# Side-chain replacements in an antibody Fv against a Sphingomonadales toxin

The starting design was an antibody Fv modelled against a Sphingomonadales toxin, possibly a single domain of it. All structures and outcomes here were computed, and none was measured.

Target: MTVAVSFATAAERDLAEISTYTEAEWGASQAKAYLLAIADAIDRIAAFPGIGSPINDVRSGYRKFRVESHNLYYRHRGTGIEIVRILHQRADHSPKL

Starting design: VH: EVQLEQSGAELMKPGASVKISCKATGYSIGNSRFEWIKQRPGHSLEWIGEILPGFGKAYYNEKVKGKVTFTADASSNTAYMQLSSLTSEDSAVYYCARTNRTINYWGQGTTLTVSS VL: DIELTQSPATLSVTPGDSVSLSCRASQSVGSYLHWYQQKSHESPRLLIKYASELQSGIPSRFSGSGSGTDFTLSINSVETEDFGVYFCQQTFAAPPTFGGGTKLDIK

Numbering is sequential along each chain. Binder residues are marked VH or VL, and unmarked residues belong to the target.

VH lay against a target helix, where VH Arg33 and VH Arg101 formed salt bridges with Asp43, and CDR-H2 covered Ala39, Asp40 and Arg44. CDR-L3 rested on the loop containing Phe48, Pro49 and Gly50. Each variant was compared with its parent, the best design up to that point.

## VH p.Tyr59Gln

This CDR-H2 replacement was predicted to hurt binding severely. VH Tyr59 had hydrogen-bonded to Asp40 and lain against Arg44. Glutamine can also donate hydrogen bonds but lacks the ring and its reach. The variant could not be placed reliably, so its contacts were unknown, and it was discarded.

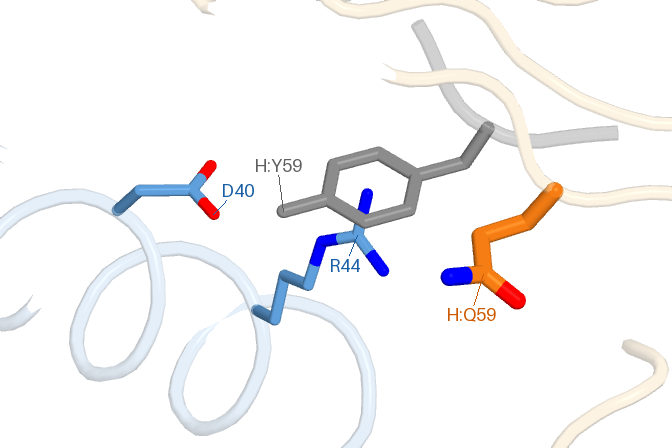
VH p.Tyr59Gln beside Asp40 and Arg44, with the old side chain gray, the new one orange and target residues blue. Each close-up shows one of several predicted models, with close polar atoms joined by dashes; the text follows the consensus of the predictions, so the two can differ.

## VH p.Asn100Thr

With this CDR-H3 replacement, the modelled complex was tighter. Asparagine had rested on Thr2, whereas threonine only grazed Met1 and Thr2. However, VH Thr99 gained packing and a backbone hydrogen bond at Met1, and VL Tyr32 reached Val3, while VH Arg101 lost Asp43 and Ala46. The benefit may have come from resettling around the target's N-terminus. This variant became the parent.

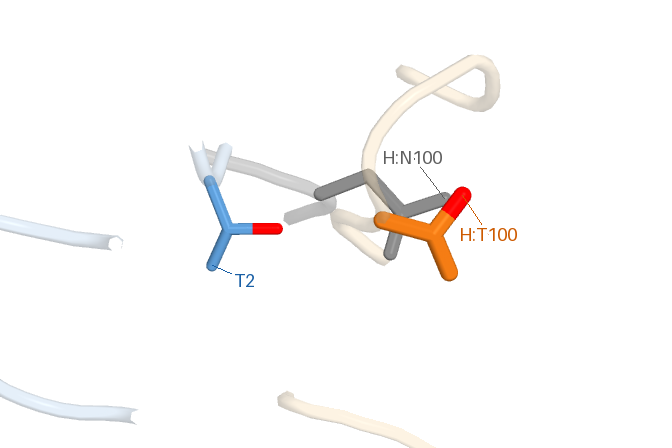
VH p.Asn100Thr near Thr2.

## VL p.Ala94Pro

There was reason to expect stronger binding from this CDR-L3 replacement. Alanine had touched Phe48, and proline reached Ile51 as well. Its nonpolar ring probably suited this hydrophobic patch and may have stiffened the loop. Although VH Thr99 lost its hydrogen bond to Met1, the replacement was carried forward.

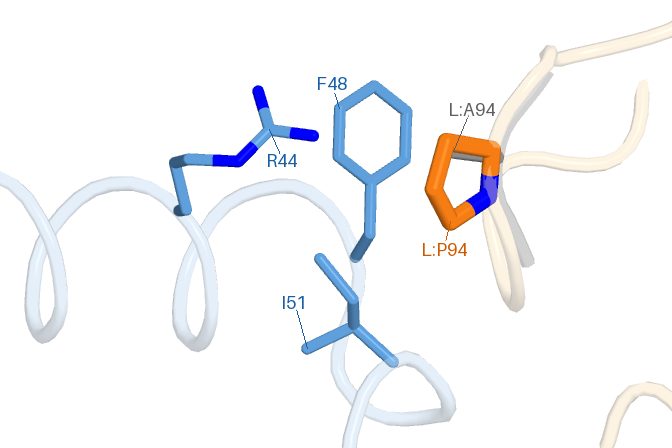
VL p.Ala94Pro with Arg44, Phe48 and Ile51.

## VH p.Phe55Tyr

This CDR-H2 change was predicted to be neutral for binding. Tyrosine kept phenylalanine's contacts with Ala39, Asp40 and Asp43, reached Leu36 and hydrogen-bonded to Asp43. VH Thr99 regained its bond to Met1, but VH Arg33 lost its salt bridge with Asp43, so gains and losses may have cancelled. The parent was retained.

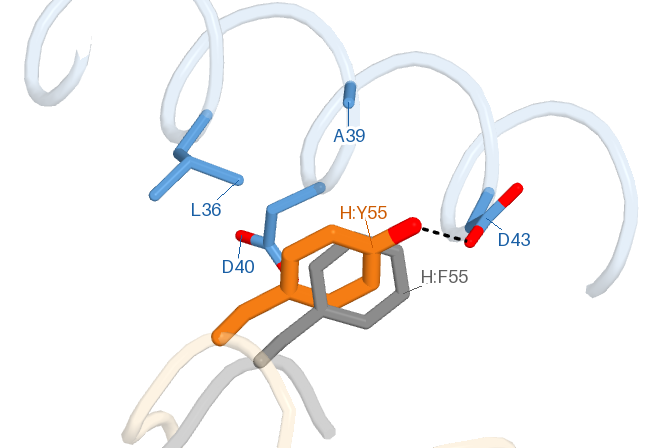
VH p.Phe55Tyr with Leu36, Ala39, Asp40 and Asp43.

## VH p.Arg101Tyr

When tyrosine was introduced here in CDR-H3, predicted binding was essentially no different. The parent's arginine only skimmed the N-terminal residues and Thr79. Tyrosine packed against Ala4, Asp43, Ala46 and Ala47 and hydrogen-bonded to Asp43. Perhaps offsetting this, VH Thr99 and VL His34 lost Met1, and VL Tyr32 lost Val3. The variant was not kept.

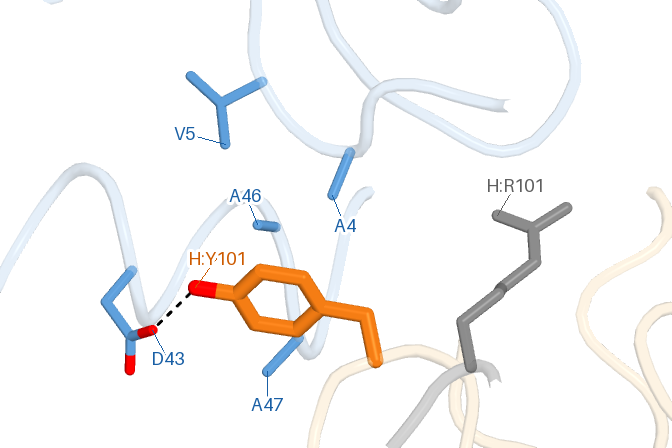
VH p.Arg101Tyr with Ala4, Val5, Asp43, Ala46 and Ala47, the old binder superimposed on the new pose.

## VL p.Tyr32Asn and VL p.Pro94Tyr

This pair was expected to weaken binding. In CDR-L1, VL Tyr32 had contacted Val3, Pro49 and His76, hydrogen-bonding to the last; asparagine kept only Pro49. VL Tyr94 still met Phe48 and Ile51, and VL Phe92 gained contact with Pro49. Either the lost contacts or the loss of proline's rigidity could have been responsible. Both replacements were dropped.

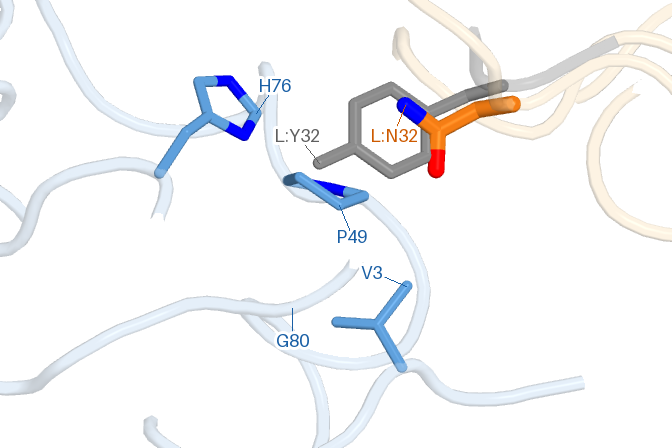
VL p.Tyr32Asn with Val3, Pro49, His76 and Gly80.

## VH p.Lys57Tyr

This CDR-H2 change hurt predicted binding greatly. Lysine had lain against Asp40, and tyrosine touched both Asp40 and Ala37, so the contacts alone did not explain the result. A flexible, positive side chain plausibly suited the acidic neighbour better than a bulky, neutral ring. Lysine stayed.

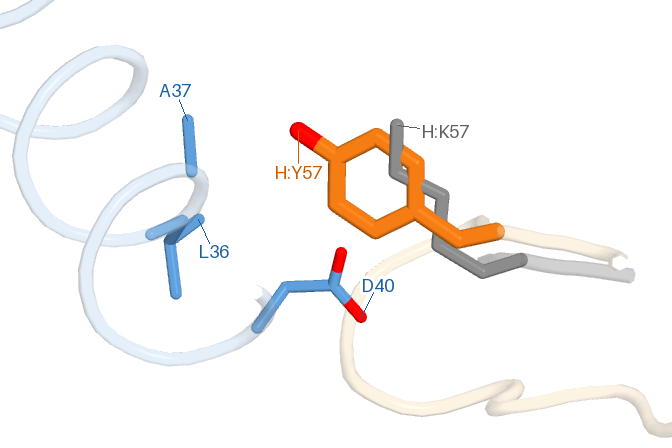
VH p.Lys57Tyr with Leu36, Ala37 and Asp40.

## VL p.Tyr32Thr and VL p.Ala93Val

With both replacements, the complex was predicted to be tighter. VL Thr32, like asparagine before it, kept Pro49 but gave up Val3 and His76, and VL Phe92 again gained contact with Pro49. In CDR-L3, alanine had only brushed Phe48 and Gly50, whereas the larger valine sat against Gly50. Neither replacement could be credited alone, but the tyrosine's extra contacts were evidently dispensable here. This variant became the parent.

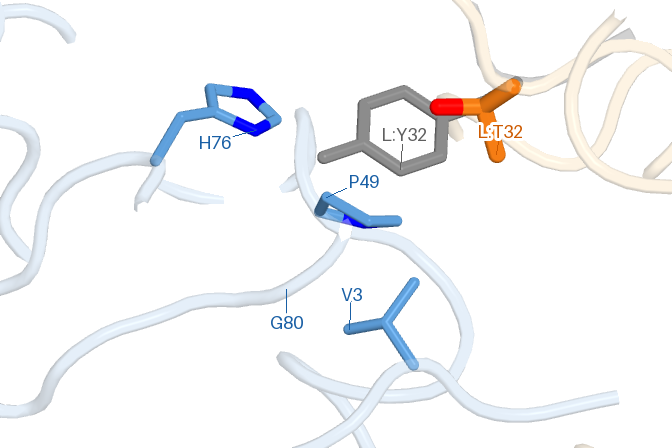
VL p.Tyr32Thr with Val3, Pro49, His76 and Gly80.

## VL p.Phe92Leu

There was reason to expect weaker binding from this CDR-L3 replacement. Like phenylalanine, leucine packed against Pro49 and Gly50 and made a backbone-to-backbone hydrogen bond with Gly50. The unchanged contacts did not explain the decline, though a flat aromatic ring may fit against proline better than a branched chain. Phenylalanine was retained.

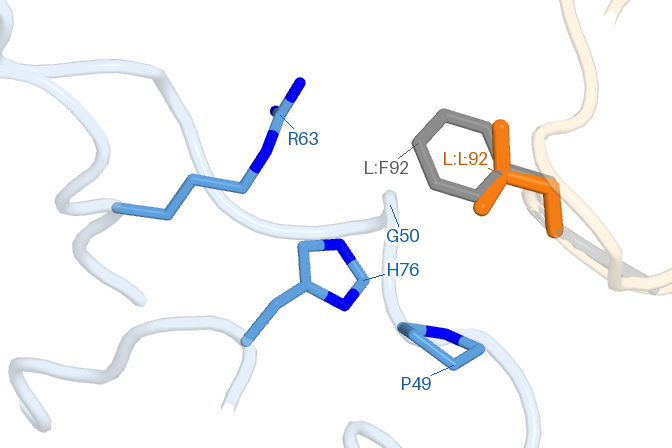
VL p.Phe92Leu with Pro49, Gly50, Arg63 and His76.

## VH p.Thr99Lys

This CDR-H3 change was predicted to hurt binding. In the current parent, threonine both touched Met1 and hydrogen-bonded to its backbone. Lysine kept only the packing, suggesting that a short hydroxyl-bearing side chain fitted the N-terminus better than a long, charged one. The variant was discarded.

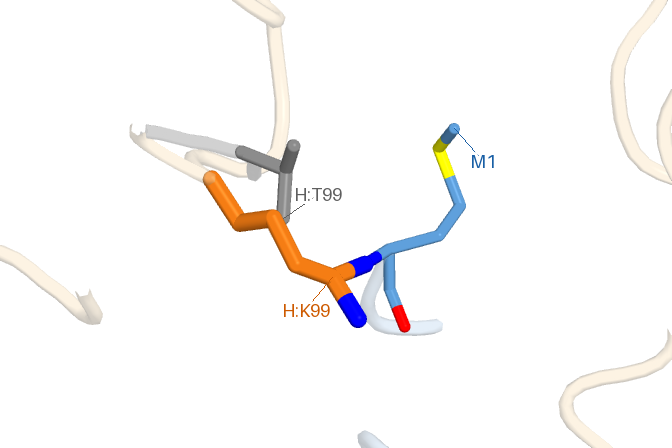
VH p.Thr99Lys beside Met1.

## VL p.Phe92Tyr

With tyrosine at this position, the modelled complex was about as tight as the parent's. The Pro49 and Gly50 contacts persisted, including the backbone bond, and tyrosine added contact with His76 and a hydrogen bond to Arg63. The shared ring apparently mattered more than these additions. The parent was retained.

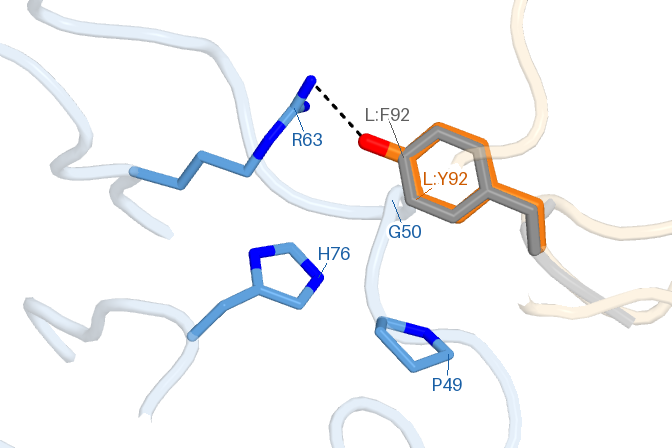
VL p.Phe92Tyr with Pro49, Gly50, Arg63 and His76.

## VH p.Arg101Gln

This replacement was expected to make binding neither stronger nor weaker. Arginine had only skimmed Thr2, Val3, Ala4 and Thr79, while glutamine settled against Ala4. As with tyrosine, removing the charge seemed to cost little. The replacement was not carried forward.

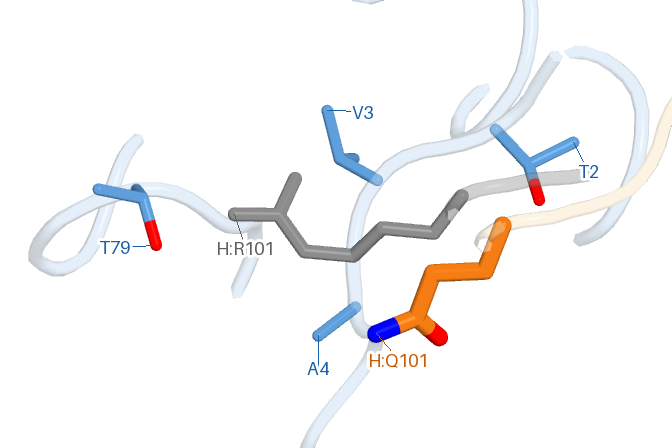
VH p.Arg101Gln with Thr2, Val3, Ala4 and Thr79.

## VH p.Leu52Thr and VL p.Phe92Ser

Together these changes hurt predicted binding. At VH position 52 in CDR-H2, both residues merely grazed Asp43. VL Ser92 kept the backbone bond to Gly50 but lost the packing on Pro49 and Gly50. VH Tyr59 gained packing on Asp40, and VH Arg101 a backbone bond to Thr2. The missing ring was the likelier cause, given the leucine variant, although it was not isolated. Neither change was kept.

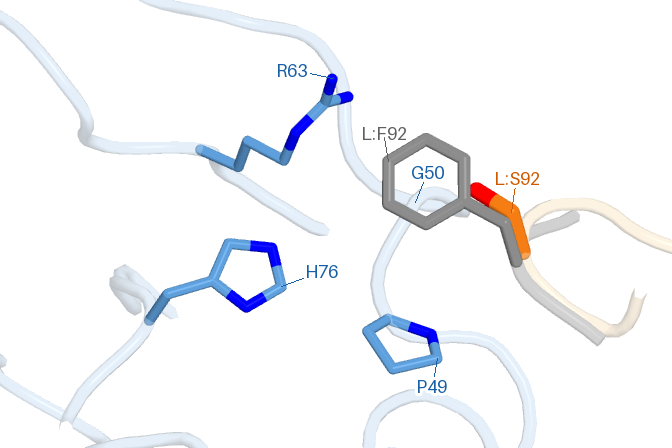
VL p.Phe92Ser with Pro49, Gly50, Arg63 and His76.

## VH p.Tyr59Asp

When aspartate was introduced, the predicted complex was weaker. A salt bridge with Arg44 replaced tyrosine's packing there, and the hydrogen bond to Asp40 disappeared. VH Lys57 formed a salt bridge with Asp40 but came close to the like-charged Arg44, and VH Phe55 lost Leu36. Charge pairing apparently could not substitute for the tyrosine, which stayed.

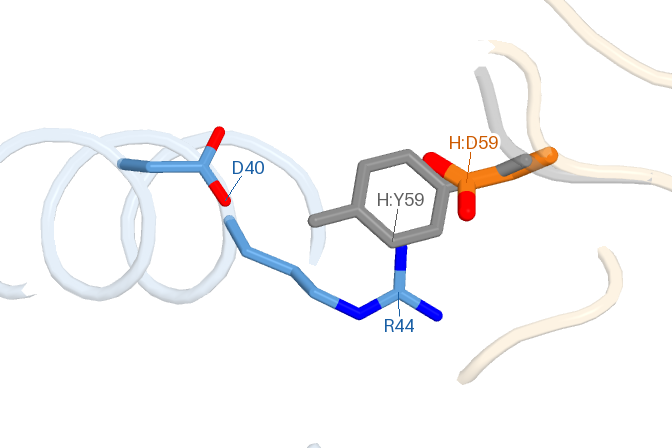
VH p.Tyr59Asp with Asp40 and Arg44.

## VH p.Phe55Tyr in the current parent

Here too, neither stronger nor weaker binding was expected. Both rings covered Leu36, Ala39, Asp40 and Asp43. The hydroxyl again bonded to Asp43 while VH Arg33 lost its salt bridge, suggesting competition for one carboxylate. Phenylalanine was retained.

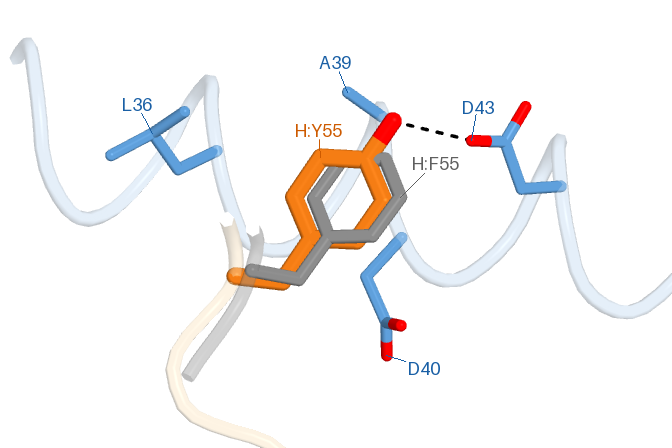
VH p.Phe55Tyr with Leu36, Ala39, Asp40 and Asp43.

## VH p.Phe55Leu and VL p.Tyr50Arg

This pair was predicted to be neutral for binding. VH Leu55 kept only Asp40 among the helix contacts. In CDR-L2, tyrosine had packed against Met1 and Val3 and hydrogen-bonded to the backbone of Thr2 and Val3; arginine kept the Thr2 bond and reached Thr79. VH Thr100 and VH Arg101 gained hydrogen bonds with Thr2, possibly compensating. Neither replacement was kept.

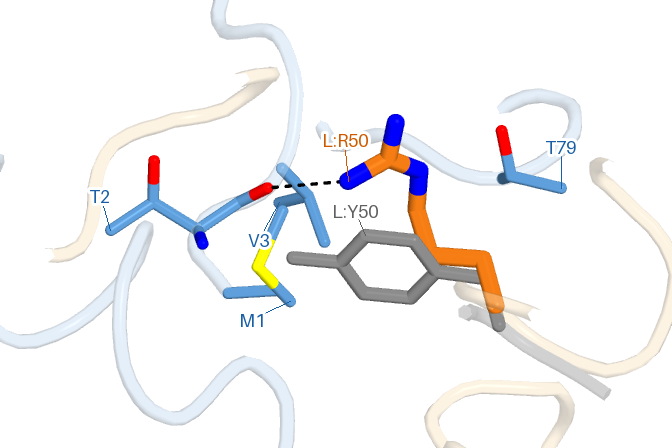
VL p.Tyr50Arg with Met1, Thr2, Val3 and Thr79.

## The final design and the target's preferences

The best design carried VH p.Asn100Thr, VL p.Tyr32Thr, VL p.Ala93Val and VL p.Ala94Pro. It was predicted to bind far better than the start, with a confidently modelled interface.

Final design: VH: EVQLEQSGAELMKPGASVKISCKATGYSIGNSRFEWIKQRPGHSLEWIGEILPGFGKAYYNEKVKGKVTFTADASSNTAYMQLSSLTSEDSAVYYCARTTRTINYWGQGTTLTVSS VL: DIELTQSPATLSVTPGDSVSLSCRASQSVGSTLHWYQQKSHESPRLLIKYASELQSGIPSRFSGSGSGTDFTLSINSVETEDFGVYFCQQTFVPPPTFGGGTKLDIK

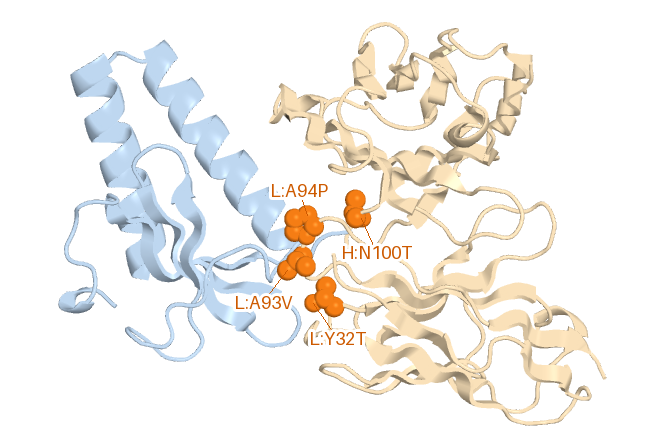
The final complex, with the target pale blue, the binder pale orange and the side chains changed from the start as orange spheres.

On the helix, the predictions favored tyrosine at VH 59 across Asp40 and Arg44, and lysine at VH 57 beside Asp40. VH Arg33 and VH Glu50 supplied salt bridges to Asp43 and Arg44, respectively, though neither was varied. VH 55 accepted either phenylalanine or tyrosine.

On the loop from Phe48 to Ile51, they favored an aromatic ring at VL 92, proline at VL 94, and VL Val93 in combination with VL Thr32. At the N-terminus, they favored threonine at VH 99 and VH 100, while VH 101 tolerated arginine, tyrosine or glutamine.

The replacements to avoid, by the same predictions, were glutamine or aspartate at VH 59, tyrosine at VH 57, lysine at VH 99 and a nonaromatic residue at VL 92. An added hydrogen bond or salt bridge was no guarantee of improvement, particularly when it displaced an existing contact.